A minibinder against a dual specificity protein phosphatase from Synechococcales

The target is a dual specificity protein phosphatase from the cyanobacterial order Synechococcales, and the sequence used may represent a single domain of it.

Target sequence: MAVEPSTTQSIQRFRINWVLINDLAIGPAPRAERHIQRLKAAGIHGVLSLCSLEEAKPPQGFTDQFQCQRILLPDHRSPEVLTLHQLKSSLIALSELRQQGPVFVHCVAAVERSPLICMAWLVQQQQLNPSEALDYLMQVHPGSNPLPRQLALLKQLNETQNQ

Starting binder, 65 residues: MNLDDYSEEELRIIAEELQERYEEEMKNPNSPLRRRSGGYRFEPIPVDWDTFSVEEFKGVISFFL

Predicted structure:
Amino acid sequence: MAVEPSTTQSIQRFRINWVLINDLAIGPAPRAERHIQRLKAAGIHGVLSLCSLEEAKPPQGFTDQFQCQRILLPDHRSPEVLTLHQLKSSLIALSELRQQGPVFVHCVAAVERSPLICMAWLVQQQQLNPSEALDYLMQVHPGSNPLPRQLALLKQLNETQNQ
Amino acid sequence: MNLDDYSEEELRIIAEELQERYEEEMKNPNSPLRRRSGGYRFEPIPVDWDTFSVEEFKGVISFFL
């Protein structure tokens, strides 16, 4: 994980890591005007947010600058368990956003939820097996820390991909 | 390996051991999975195995095999 200098440093350091250049990028939640400018400079058109507004409020005007969708996914702090349906719904939202250009996927810290969705995208769209997807994602976004249930969901998704 | 031949208790033990090995590997700063990182610190998230179903244990095991 790349480190930035202080101020807002009590917050996750903002980085844009390409999963696939000009297609899909991952990083923590955008929180400031300068994060909007970095996303625009990177060519990001769409943003998929996997956390609630209470967890991470975007900067003012964010939804005027990007095509945005929000799908709330549970993480380890929630009593709810992330389901295969939620995973598939997130991939549909991602596919819709990618029709208009490169997409940035985030949750709060890009540790659990957004890495999982990126791995699922690699399984579905790039035909990696789940272990290959984890290995690749760890290379491009080494802060990823998927939960055991989430890894099991990748196996389930892979098993349905042959249809 | 045929996971249907194992009891739930056996599956839990196997899943816990595989997850523990994975977490130990991720804590090692010299592991292949971590050598390219920019100095991030791996912090394992506690797993509540008591909430897992038999199928969930099998899913975890199948991922690591």

The site on the target combines helices and loops. It includes a helical stretch from P130 to M138, a loop from H141 to L147, and another helical stretch from P148 to E159, together with residues such as R15, N17 and H76 from earlier in the chain.

All structures and binding effects described here are model predictions, and experiments might show something different. Each trial makes one substitution in the binder and is compared with the baseline, the best design up to that point.

Trial 1. Q19F replaces a glutamine in the binder's first helix. Its contacts are unknown, because the model cannot place the starting design reliably on the target. The variant ranks far higher and becomes the baseline. F19 lies against target L147, P148 and L151, which suggests that an aromatic ring on this nonpolar patch provides an anchor that the polar amide does not.

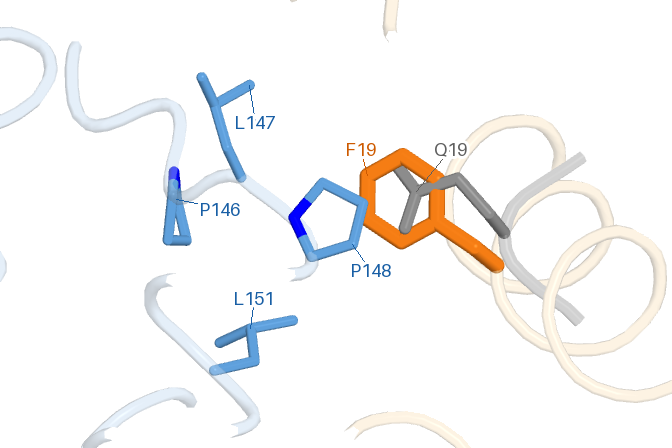
Q19F, with the old side chain in gray, the new one in orange, and target P146, L147, P148 and L151 in blue. These views use one predicted model apiece and draw its polar contacts as dashes; the text counts only contacts that most of the models share.

Trial 2. T51W alters a loop threonine that hydrogen-bonds to target R149 through both its backbone and its side chain. The calculation strongly disfavors the substitution, and T51 stays. Tryptophan keeps only the backbone bond. The likely cost is the loss of the hydroxyl as a partner for the arginine, perhaps compounded by the bulk of the indole ring.

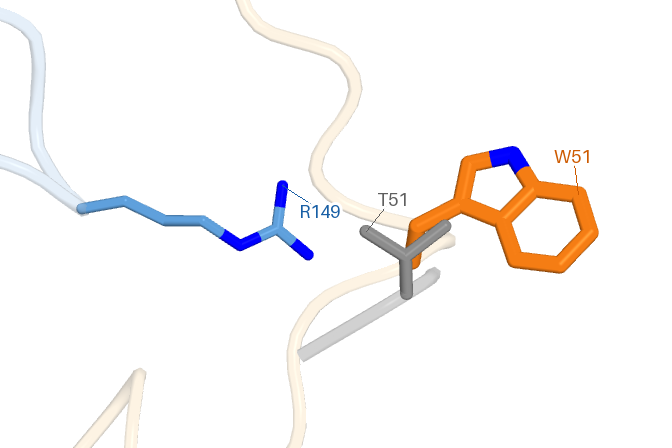
T51W shown with target R149.

Trial 3. F52A trims the next loop residue, whose ring rests on target P148 and R149, to a methyl group. By the model, this variant is much less likely to bind, so the baseline stands. No dependable binding arrangement emerges for it. A phenyl ring can cover both a proline ring and the hydrocarbon part of an arginine, and alanine is probably too small to replace that packing.

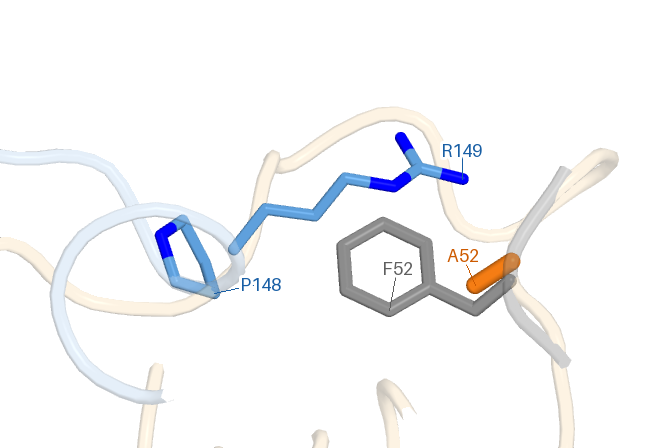
F52A, with the variant overlaid on the earlier design's pose, beside target P148 and R149.

Trial 4. R34W exchanges a loop arginine that donates a hydrogen bond to the backbone of target P142. The design ranks lower and is set aside. Tryptophan finds no lasting contact with the target. Its rigid ring presumably cannot reach the backbone carbonyl as the long, flexible arginine does.

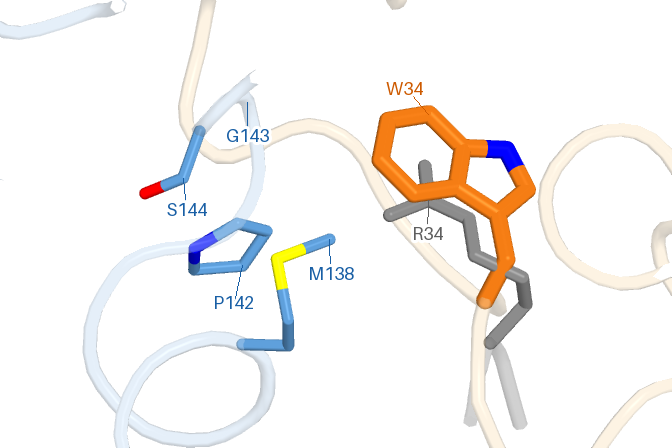
R34W near target M138, P142, G143 and S144.

Trial 5. L33K puts a positive charge in place of a loop leucine that only grazes target D135. The substitution is predicted to boost binding and joins Q19F in the baseline. K33 forms a salt bridge with D135. Farther along the loop, the backbone of binder G38 gains a hydrogen bond to target R15, while binder Y40 gains a hydrogen bond to target N17 and packing against H141. Lysine complements the carboxylate as leucine cannot, and this pairing may help seat the rest of the loop.

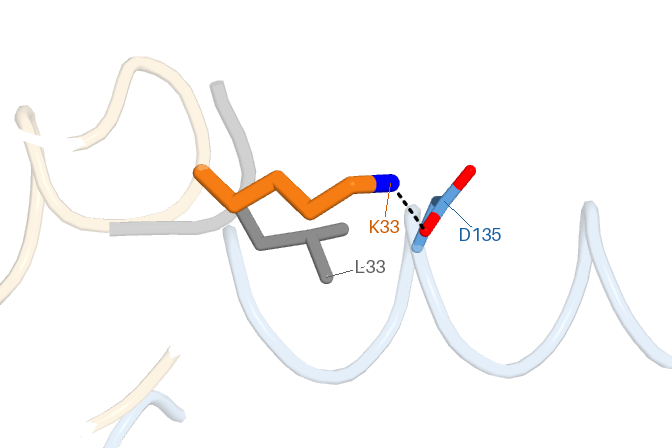
L33K shown with target D135.

Trial 6. Y40P replaces the loop tyrosine that lies against target R15, H141, P142 and G143 and hydrogen-bonds to N17. The change is expected to hurt and is not kept. Proline touches only G143, and binder R34 loses its bond to the target P142 backbone. Proline lacks both the reach and the hydroxyl of tyrosine, and its constrained backbone may also reshape the loop.

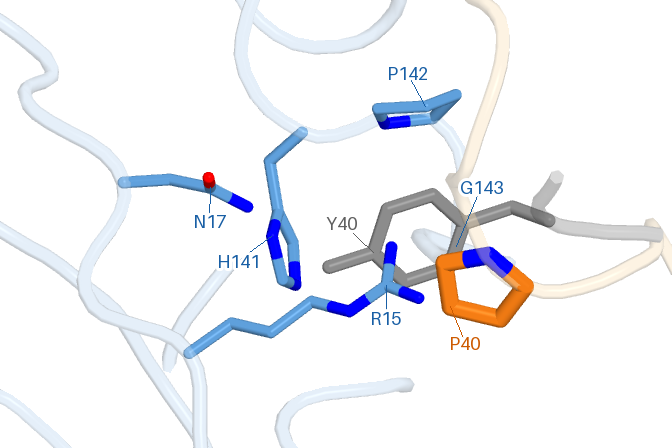
Y40P among target R15, N17, H141, P142 and G143.

Trial 7. S62P changes a serine in the binder's second helix that sits against target K155. The variant ranks far below the baseline and is dropped. Proline makes no stable target contact, and the binder shifts on the site. In the new position, binder R36 forms a salt bridge with target D135, binder S37 meets target M138, and binder F64 meets target P148. Meanwhile binder F19, Y22 and K33 lose their respective contacts with target L151, L134 and D135. Proline has no amide hydrogen to give to a helix, so a local distortion plausibly spreads across the interface, at a cost the new contacts do not repay.

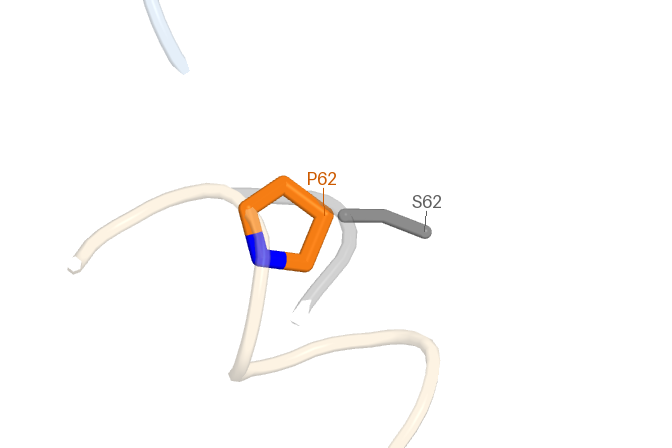
S62P, with the old binder overlaid on the new pose and no target residue near enough to be drawn.

Trial 8. Y40L puts an aliphatic side chain in place of the tyrosine that spans target R15, N17 and H141 to G143. The model predicts sharply diminished binding, and Y40 is retained. Leucine merely brushes P142 and G143, with no bond to N17, and the backbone bond from binder G38 to target R15 disappears. Hydrophobic character alone appears insufficient on this partly polar surface.

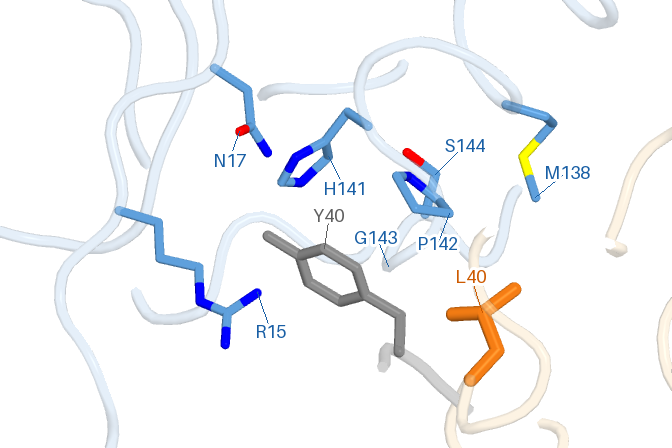
Y40L with target R15, N17, M138 and the segment from H141 to S144.

Trial 9. R34L substitutes leucine for the arginine bonded to the backbone of target P142. It is disfavored by the calculation, leaving the baseline unchanged. Leucine makes only glancing contact with target M138 and P142. Binder G38 also loses its bond to target R15, and binder Y40 its contacts with target N17 and H141, the same interactions that appear with L33K. Since both tryptophan and leucine rank below arginine, its hydrogen bond probably helps hold this loop against the target.

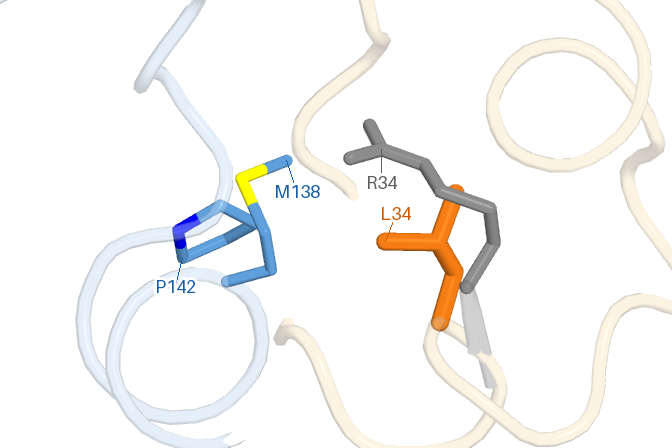
R34L beside target M138 and P142.

Trial 10. Y40K introduces a flexible, charged side chain where tyrosine contacts target R15, N17, H141, P142 and G143. The design ranks much lower and is discarded. Lysine packs only against G143, and the hydrogen bonds from binder R34 to target P142 and from binder G38 to target R15 are both lost. A positive charge near R15 may add a penalty. The explanation that also covers proline and leucine, however, is that this spot suits a flat ring tipped with a hydroxyl.

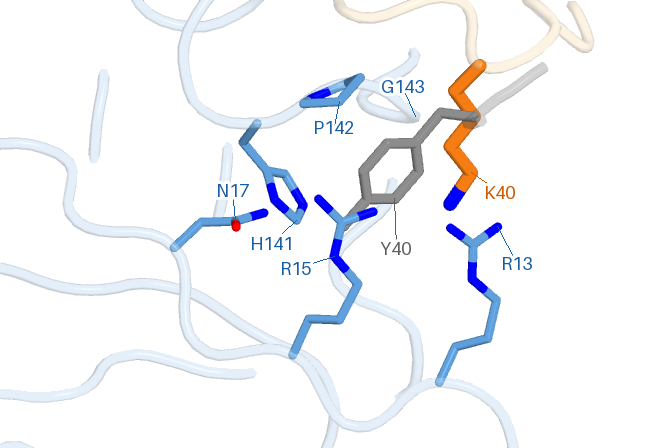
Y40K with target R13, R15, N17, H141, P142 and G143.

Trial 11. F63L reduces the size of a second-helix residue that lies against target P130, S131, L134 and L151. The calculation favors the substitution, and it is carried forward. Leucine keeps all of those neighbors and adds a backbone hydrogen bond to S131. Binder F64 now reaches target L134, although binder F19 loses touch with target L151. The smaller nonpolar side chain may let the backbone approach S131 while still covering the patch.

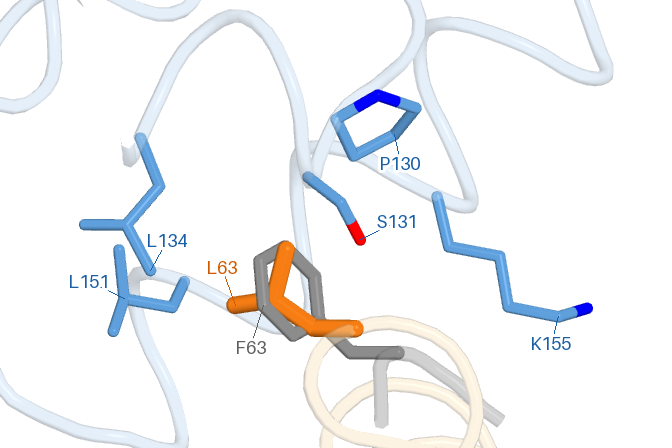
F63L among target P130, S131, L134, L151 and K155.

Trial 12. S62T adds a methyl group to the helical serine that rests against target K155. This is expected to hurt considerably, and the baseline keeps serine. Threonine still touches K155, so the contacts do not explain the result. One possibility is that its branching at the beta carbon fits poorly in a helix so close to the target.

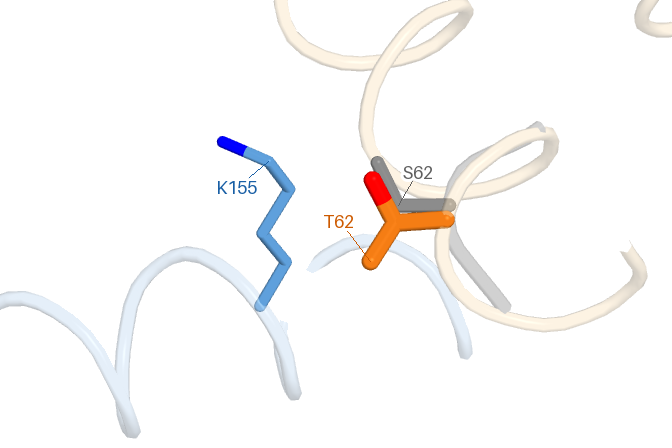
S62T shown with target K155.

Trial 13. S62A removes the hydroxyl from the same serine beside target K155. The variant is more likely to bind, by the model, and becomes the baseline. Alanine preserves the K155 contact, binder K58 now packs there too, and binder F19 regains target L151. Packing is lost between binder I45 and target E112, binder L63 and target S131, and binder F64 and target L134. Taken with the proline and threonine results, this suggests that the position needs no hydroxyl and prefers a small residue that readily forms a helix.

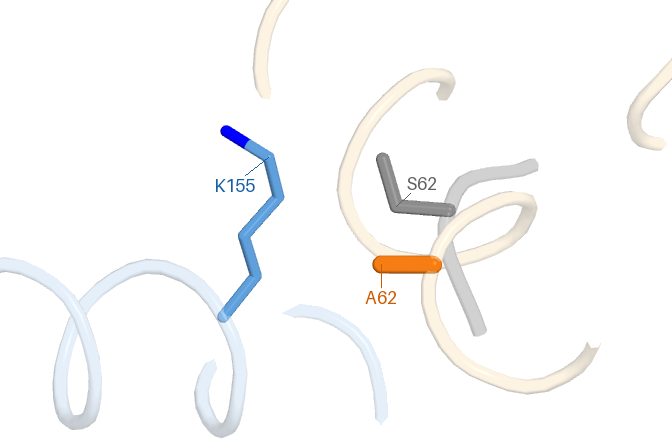
S62A shown with target K155.

Trial 14. V47L lengthens a loop valine that contacts target P148. The design ranks far lower, and V47 remains. The model cannot settle on a placement for this variant, so there are no new contacts to interpret. Although both residues are nonpolar, the loop may depend on the shorter, beta-branched shape of valine to fit against P148.

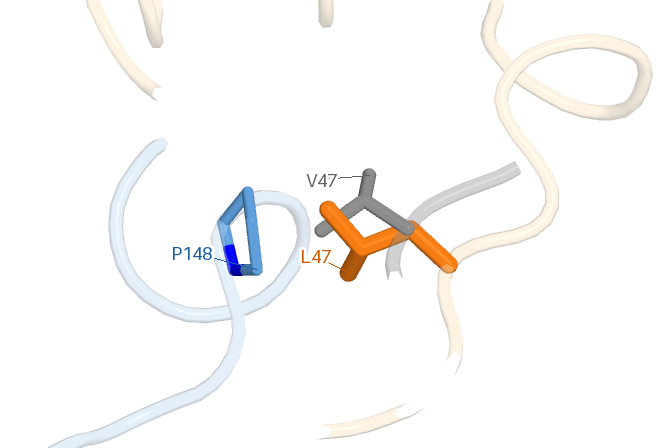
V47L beside target P148.

Trial 15. F19E places a carboxylate where the first-helix phenylalanine covers target P148 and L151. Binding is predicted to diminish greatly, and F19 is kept. As with glutamine in the starting design, the binder has no reliable position on the target. Both observations point to a need for nonpolar packing here, and burying a charge on this patch would probably be costly.

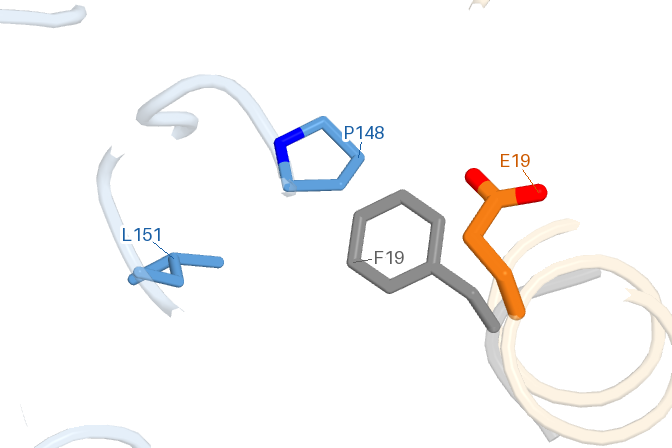
F19E with target P148 and L151.

Trial 16. R41M removes the charge from a loop arginine that has no persistent contact with the target. The substitution is strongly disfavored by the calculation and is not adopted. Methionine has no lasting contact either, yet binder F19 loses target L151, binder R34 its bond to target P142, and binder Y40 its packing against target R15. Direct contacts at position 41 offer no explanation. The arginine may act indirectly, through the shape of the loop or the binder's charge.

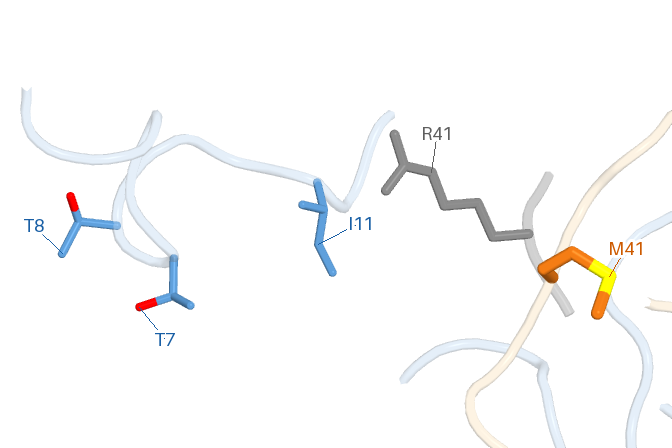
R41M with target T7, T8 and I11.

The best design overall is the one from trial 13, carrying Q19F/L33K/S62A/F63L. It ranks far above the starting design, and its interface is predicted with confidence.

Final sequence: MNLDDYSEEELRIIAEELFERYEEEMKNPNSPKRRRSGGYRFEPIPVDWDTFSVEEFKGVIALFL

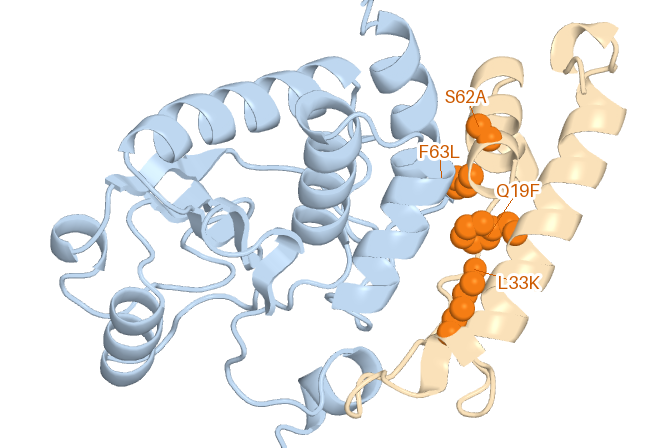
The whole final complex, with the target in pale blue, the binder in pale orange, and the side chains that differ from the start as orange spheres.

Against this target, the predictions favor nonpolar cover for the surface around P148 and L151. Binder F19, V47 and F52 supply it, with W49 and V60 also in contact. Aromatic rings are preferred at 19 and 52 and a compact valine at 47. Next to this patch, target R149 is best served by a hydrogen-bonding threonine at binder position 51, and it also forms a salt bridge with binder E56, which is untested.

Along the binder's loop, the predictions favor specific polar partners: lysine at 33 for target D135, arginine at 34 for the target P142 backbone, and tyrosine at 40 for target N17 and its surroundings. Arginine at 41 is worth keeping despite its lack of a regular partner. In the second helix, the model prefers a small alanine at 62 against target K155, and leucine over phenylalanine at 63 against target P130, L134 and L151.

The changes to avoid, by the model, are polar or acidic residues at binder position 19, a longer side chain at 47, a bulky ring at 51, loss of the ring at 40 or 52, nonpolar replacements at 34 or 41, and proline or beta branching at 62.